# Designing a nanobody against tellurite resistance protein TerB

The target was tellurite resistance protein TerB from Cytophagales, possibly a single domain of it: MDSTTKKALLLLKSLIFHYHGLDEEEREMLEKTADSIQAKDEMEWANNFIAEDYLSAFKRSRQFLSKVFIRMNESDRVKYLMEVWEETHKKGYVTEMETTAILTLSKDWQVEKKFLERVKD

The starting nanobody, numbered sequentially along its chain, was: QVQLVESGGGPVEAGGSLRLSCAASGRNFHLYAHAWFRQAPGKEREFLSVLASAFGRSSIADSVKGRFTMSRDPAKITVYLQMNGLKPEDTAVYYCAAFLASSDSDLTDEDEYDDWGQGTQVTVSS

Modelled complex:
Amino acid sequence: MDSTTKKALLLLKSLIFHYHGLDEEEREMLEKTADSIQAKDEMEWANNFIAEDYLSAFKRSRQFLSKVFIRMNESDRVKYLMEVWEETHKKGYVTEMETTAILTLSKDWQVEKKFLERVKD
Amino acid sequence: QVQLVESGGGPVEAGGSLRLSCAASGRNFHLYAHAWFRQAPGKEREFLSVLASAFGRSSIADSVKGRFTMSRDPAKITVYLQMNGLKPEDTAVYYCAAFLASSDSDLTDEDEYDDWGQGTQVTVSS
């Protein structure tokens, strides 16, 4: 997995977890992901990318993520959206803001219908 | 896929108010569009209101605009219809409905809705 893809995967999770404030539990989940794909530098890059300007973070992240994910096949794009969707549910609740963010990304990556079909399953 | 149970119906005098509740179940509450419909005796089912908050979309039928207000409480996984200024012509069975909408779905088309409650009777006396 190249460094740009690692950055995109960690940015995806970091972005969504920031809606909960990136608490200690969420930081641990992010660190476990980074360890599993040898992406500790990419995790730090992703957190800094968001922290550089919290007000623009979602817009900037959408642009970066779209450029990387659109090059993946459709099944992989859906797989990674489902991963972050399921991880939000493990924390005991999902906010409307997280839901809206994930739906917006699904549309950006041209997989909205496939993602919704997968959620039904 | 979503279980929906309406409550809060019953008799009410003209000019009165009533609040309907729709208890939802299942995960993914925020992804669903939720709507209220009603059916008076001998008439076709009528769209009233819809919230698809995750898409920033909502609508309310002109016939009830200014009198009916729809809302949601995600913590209770419940959808509400506040009905004010009730008239005898509002007498109907009121239904809560839901479906997993996409950004291009027709939210007012009853044929899009996969999940329906059993309905609750509202009877407005003159």

All structures and binding effects described here were predicted by computation, not measured.

## CDR2 and the neighbouring loops

Step 1 combined F55→H in CDR2 with A101→V and S102→R in CDR3. F55 had rested on the target's L103, A101 had grazed its L116, and S102 had grazed its E112 and L116. The trio was predicted to be severely damaging, so the starting design remained the reference, the best design so far. No reliable binding pose emerged, and no single substitution could be blamed.

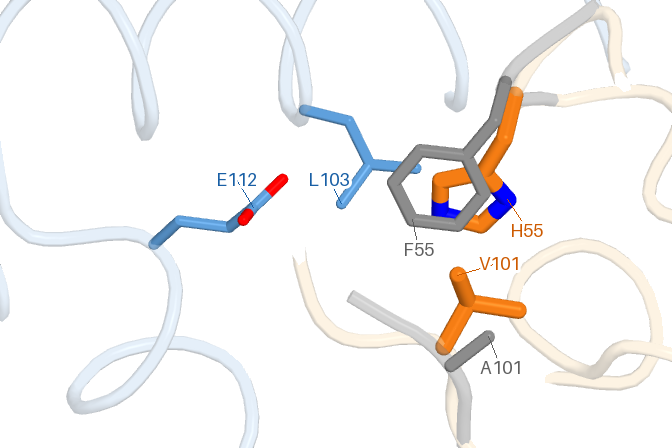
F55→H and A101→V laid onto the reference pose near target L103 and E112, with old side chains gray, new ones orange and target residues blue. The close-ups each come from a single predicted structure, whose polar contacts are dashed; the text goes by what most predictions agree on, which may be fewer bonds.

Step 2 made S53→D in CDR2, where the serine had only brushed the target's E96 and T100. This came out behind in the prediction. The aspartate put a negative charge close to E96, so repulsion was the likely cost.

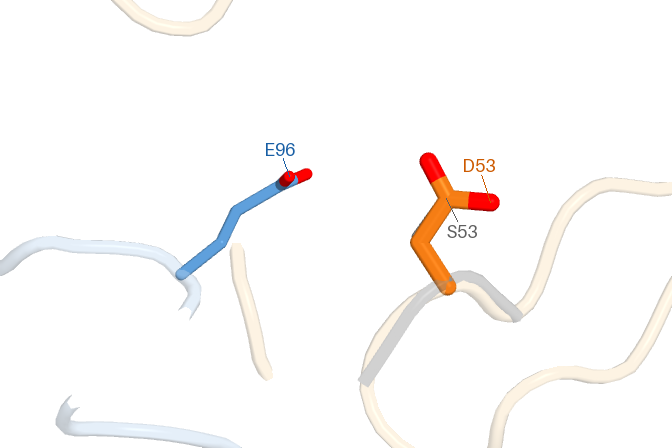
S53→D beside target E96.

## CDR1 and the surface around target W85

Step 3 brought together R27→Q and N28→E in CDR1 with S102→Y. R27 had formed a salt bridge with the target's E86 and leaned on its H89, N28 had packed against its V119, and S102 had made little contact. The set was predicted to be tolerated, with no real change, and was not kept. Q27 lost the salt bridge, but E28 added packing on target W85 and a hydrogen bond to H89, while Y102 lay against target K113 and L116. Gains and losses may have cancelled.

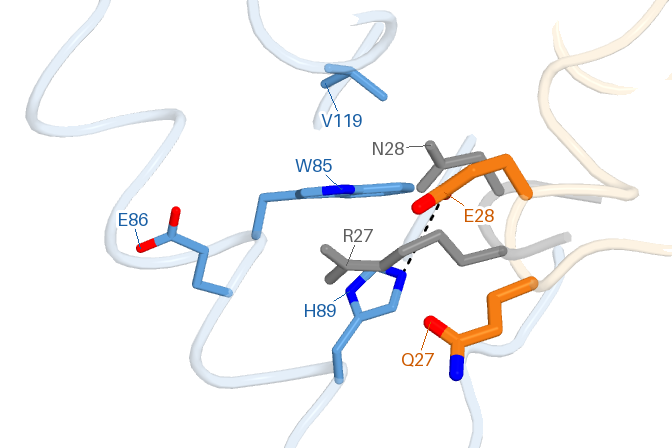
N28→E and R27→Q with target W85, E86, H89 and V119.

In step 4, R27→F alone replaced the arginine that had contacted target E86 and H89. The prediction put it behind the reference. The ring still packed on H89 but could not pair with E86, suggesting that the salt bridge mattered when nothing compensated for it.

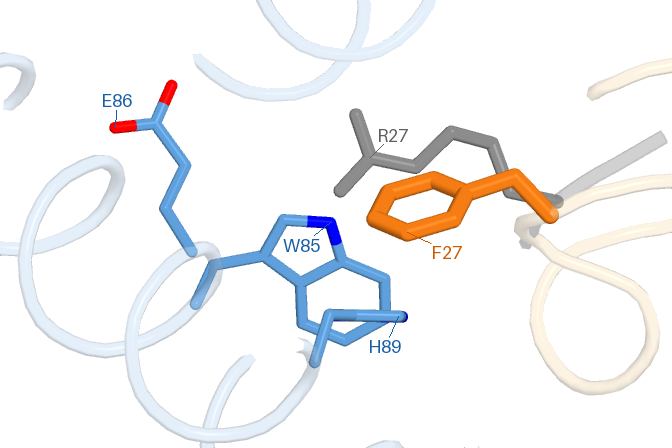
R27→F with target W85, E86 and H89.

Step 5 tried N28→H, S53→H and S102→F. Of the old residues, N28 had sat against target V119, while the serines had only skimmed the target near E96 and E112, respectively. Together the substitutions were predicted to be damaging. Yet H28 hydrogen-bonded to target W85, H53 did so to E96, and F102 packed on K113 and L116. These added contacts did not explain the loss.

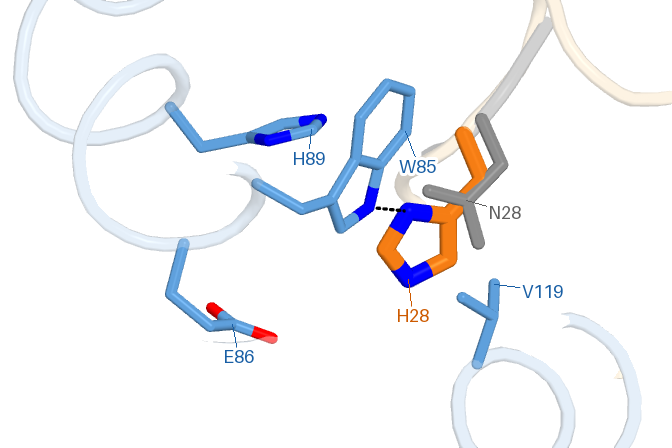
N28→H with target W85, E86, H89 and V119.

## Contacts on either side of target L103

Step 6 was S103→Q in CDR3. The serine had packed against target K107 and hydrogen-bonded to E112 through both its backbone and its hydroxyl. The variant came out far behind in the prediction, with no dependable pose. Glutamine can also donate hydrogen bonds, but its longer side chain probably could not reproduce the serine's close geometry.

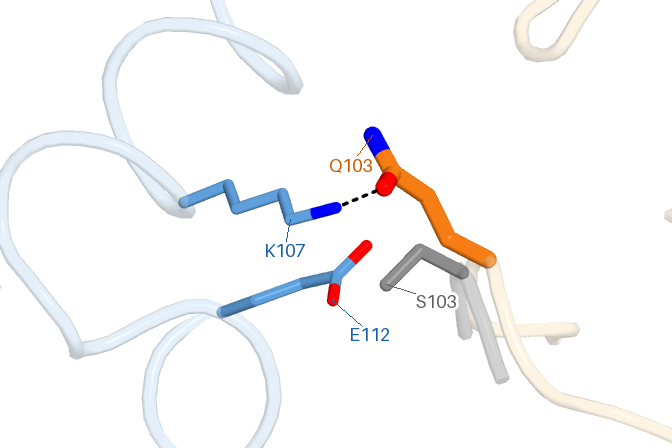
S103→Q near target K107 and E112.

Step 7 introduced L31→N in CDR1, where leucine had nestled among the target's W85, T99, L103, L116 and V119. This was predicted to be highly damaging, and the complex could not be modelled with confidence. Asparagine is close to leucine in size, but a largely hydrophobic hollow would offer its amide little in return for shedding water.

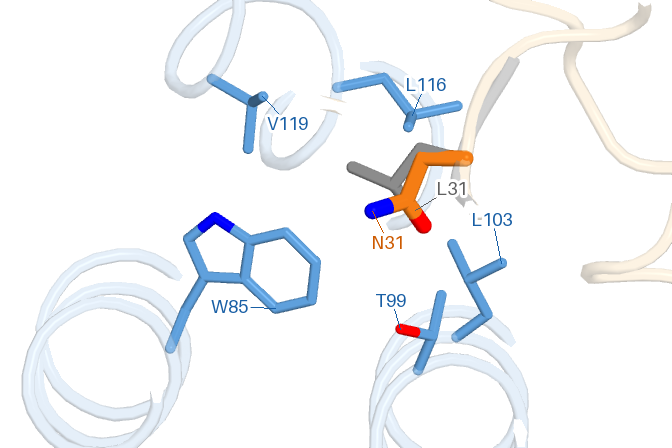
L31→N laid onto the reference pose among target W85, T99, L103, L116 and V119.

With S103→G, step 8 removed the side chain that had met target K107 and E112. It came out behind in the prediction. Glycine kept the backbone hydrogen bond but lost the hydroxyl's bond and the K107 packing. Binder S102 settled against E112, while R27 and H30 lost their packing on target H89 and T95, respectively. Being small was apparently not enough.

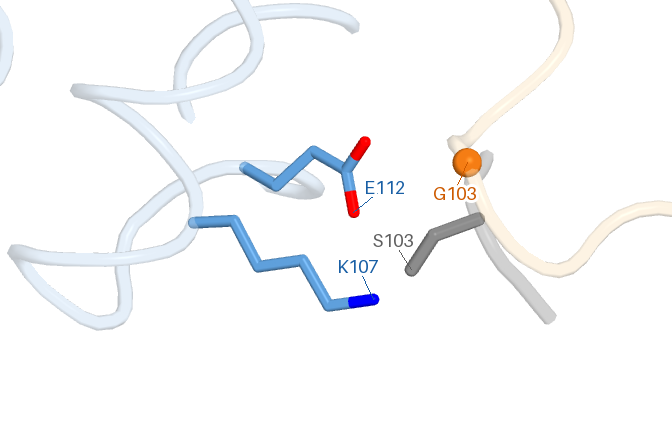
S103→G near target K107 and E112.

Step 9 made F55→I, replacing the ring that had rested on target L103. This was predicted to be advantageous, and the variant became the reference. Isoleucine still packed on L103, and binder S102 gained packing on target E112. The aromatic ring was evidently dispensable, and a slimmer side chain may have let the loops sit more comfortably.

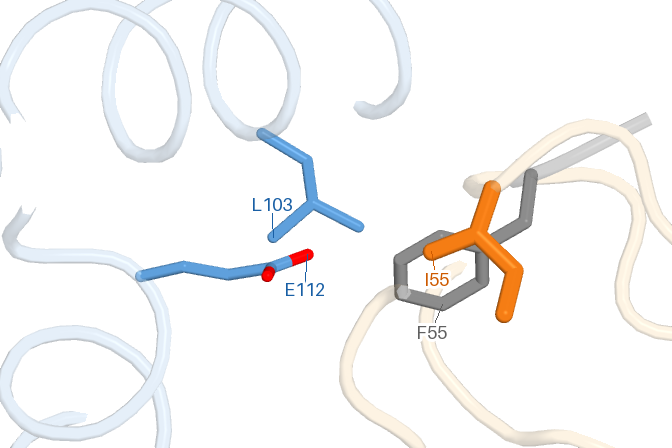
F55→I with target L103 and E112.

Step 10 combined H30→N in CDR1, I55→R and S102→D. In the new reference, H30 had lain against target T95, E96 and T99, I55 against L103, and S102 against E112 and K113. The combination came out ahead in the prediction, and all three substitutions were carried forward.

N30 hydrogen-bonded to the backbone of target V94 and kept the T99 contact. R55 still packed on L103 and added a salt bridge to E112, while D102 formed one with K113. Binder A54 also gained packing on target T99 and a backbone hydrogen bond to T100. Matching the target's adjacent opposite charges was a plausible reason for the gain, although no substitution was tested alone.

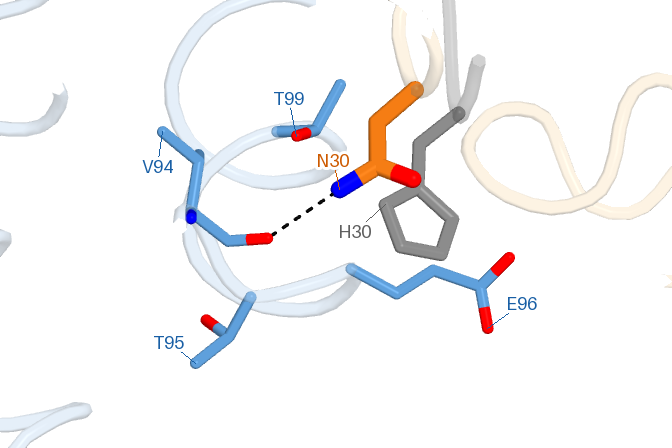
H30→N with target V94, T95, E96 and T99.

## The hydrophobic hollow and its charged rim

Step 11 applied L31→Y to the updated reference, whose leucine had contacted target W85, T99, L103 and V119. The predicted damage was large, and no convincing pose was found. Tyrosine was probably too bulky for the hollow, and its hydroxyl may have lacked a partner.

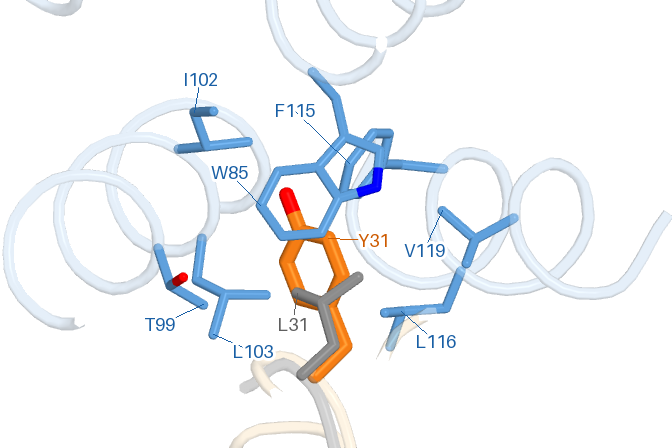
L31→Y laid onto the reference pose among target W85, T99, I102, L103, F115, L116 and V119.

Step 12 grouped N28→K with S103→R and D114→T in CDR3. In this reference, N28 had hydrogen-bonded to target W85 and packed on W85 and V119. S103 had engaged target K107 and E112, and D114 had formed a salt bridge with K120. The group fell far behind in the prediction and yielded no trustworthy pose. Losing the serine and the acidic partner for K120 could both have hurt, but their shares could not be separated.

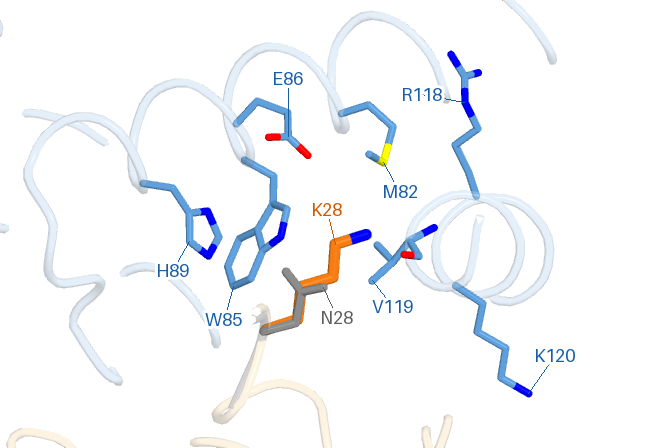
N28→K laid onto the reference pose near target M82, W85, E86, H89, R118, V119 and K120.

Step 13, D102→E, lengthened the acid that had packed on target E112 and paired with K113. It was predicted to be tolerated but brought no gain, so D102 stayed. Glutamate packed on K113 without a salt bridge and brought its charge near E112. That this cost so little suggested the K113 bridge was not essential.

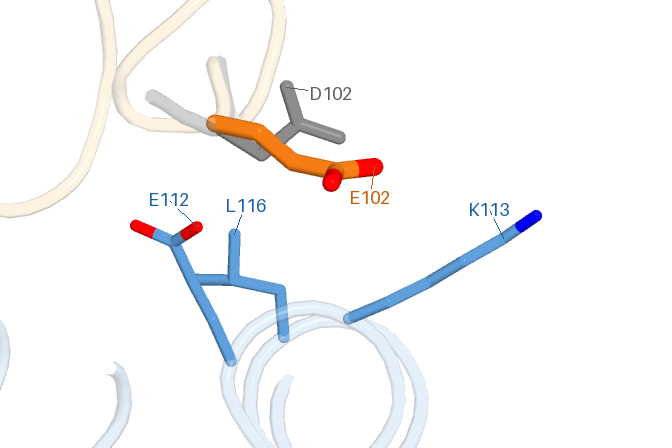
D102→E with target E112, K113 and L116.

Step 14 tested L31→V, A54→Q and D102→L. L31 had filled the target's hollow, A54 had contacted its T99 and T100, and D102 had bridged to its K113. The prediction placed this variant far behind. V31 reached only target W85 and V119, Q54 traded the alanine's contacts for packing on L103, and L102 packed without a salt bridge. Binder R55 also lost hold of target L103 and E112. An underfilled hollow and a displaced CDR2 were both plausible causes.

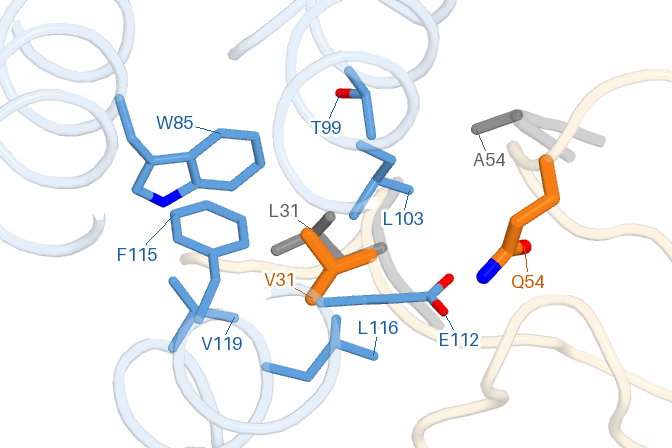
L31→V and A54→Q with target W85, T99, L103, E112, F115, L116 and V119.

Step 15 joined R27→Y and S53→T with L100→F in CDR3. R27 had paired with target E86, S53 had lightly touched E96, and L100 had packed against V119 and K120. These substitutions were predicted to be severely damaging, leaving the pose uncertain. The loss of R27's charge echoed step 4, and F100 may have crowded the interface, but neither effect was isolated here.

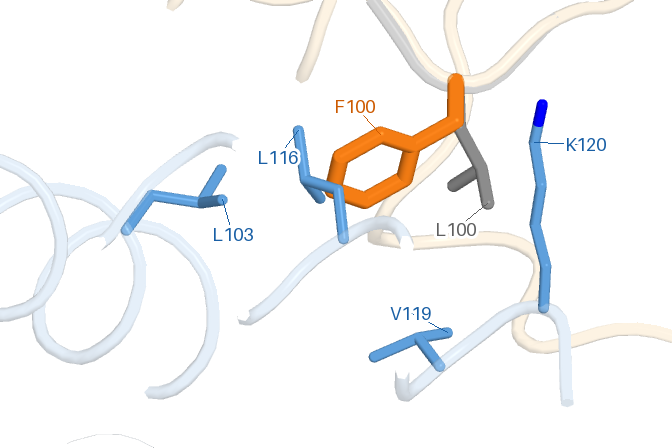
L100→F laid onto the reference pose near target L103, L116, V119 and K120.

## CDR3 between target K107 and E112

Step 16 made S103→E, exchanging the serine that had packed on target K107 and hydrogen-bonded to E112. It came out behind in the prediction. Glutamate kept the packing but lost the hydrogen bonds and placed like charges together at E112. Binder R55 ended up near the similarly charged target K107, and D102 lost its packing on E112. A new salt bridge from binder D104 to target K113 apparently did not compensate.

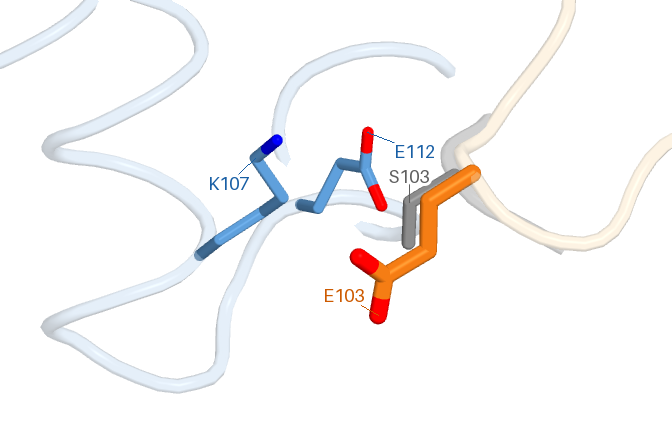
S103→E with target K107 and E112.

Step 17 tried S103→Y at the same site between target K107 and E112. The substitution was predicted to be damaging. Tyrosine preserved the K107 packing and the backbone hydrogen bond, but not the side-chain bond to E112. Every replacement for S103 had fared worse, which pointed to a need for a hydroxyl close to the backbone.

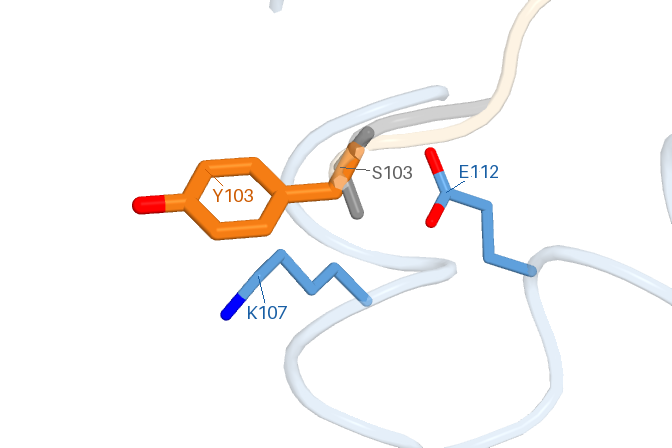
S103→Y with target K107 and E112.

## The interface as a whole

The best design was the one from step 10, carrying H30→N, F55→R (by way of isoleucine) and S102→D. It came out far ahead of the start in the prediction, although its modelled interface was only moderately confident.

Its sequence was: QVQLVESGGGPVEAGGSLRLSCAASGRNFNLYAHAWFRQAPGKEREFLSVLASARGRSSIADSVKGRFTMSRDPAKITVYLQMNGLKPEDTAVYYCAAFLADSDSDLTDEDEYDDWGQGTQVTVSS

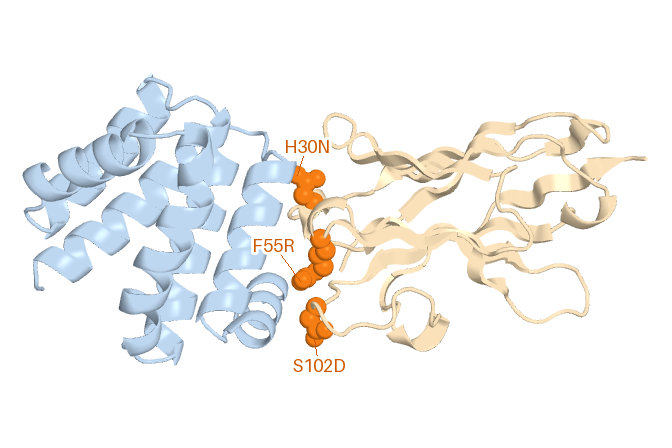
The final complex, with the target pale blue, the binder pale orange and the side chains that differ from the start shown as orange spheres.

The predictions favored two anchors on the binder: a leucine at 31, filling the hollow formed by target W85, T99, L103 and V119, and a serine at 103, hydrogen-bonding to target E112. Around them they favored complementary charges, with binder R27 facing target E86, R55 facing E112 while packing on L103, and an acid at 102 near K113. N30, bonded to the backbone of target V94, belonged to the same improved set, so its own contribution remained unknown.

Binder N28, A54, L100 and D114 also contacted the target but were only changed in groups. Framework R72, paired with target E96, was never varied.

The predictions argued against polar or bulky residues at binder position 31, any of the tested replacements for S103, an acid at 53 beside target E96, and an aromatic ring in place of R27. Extra contacts alone did not ensure better predicted binding, and the favored designs kept both anchors while adjusting the residues around them.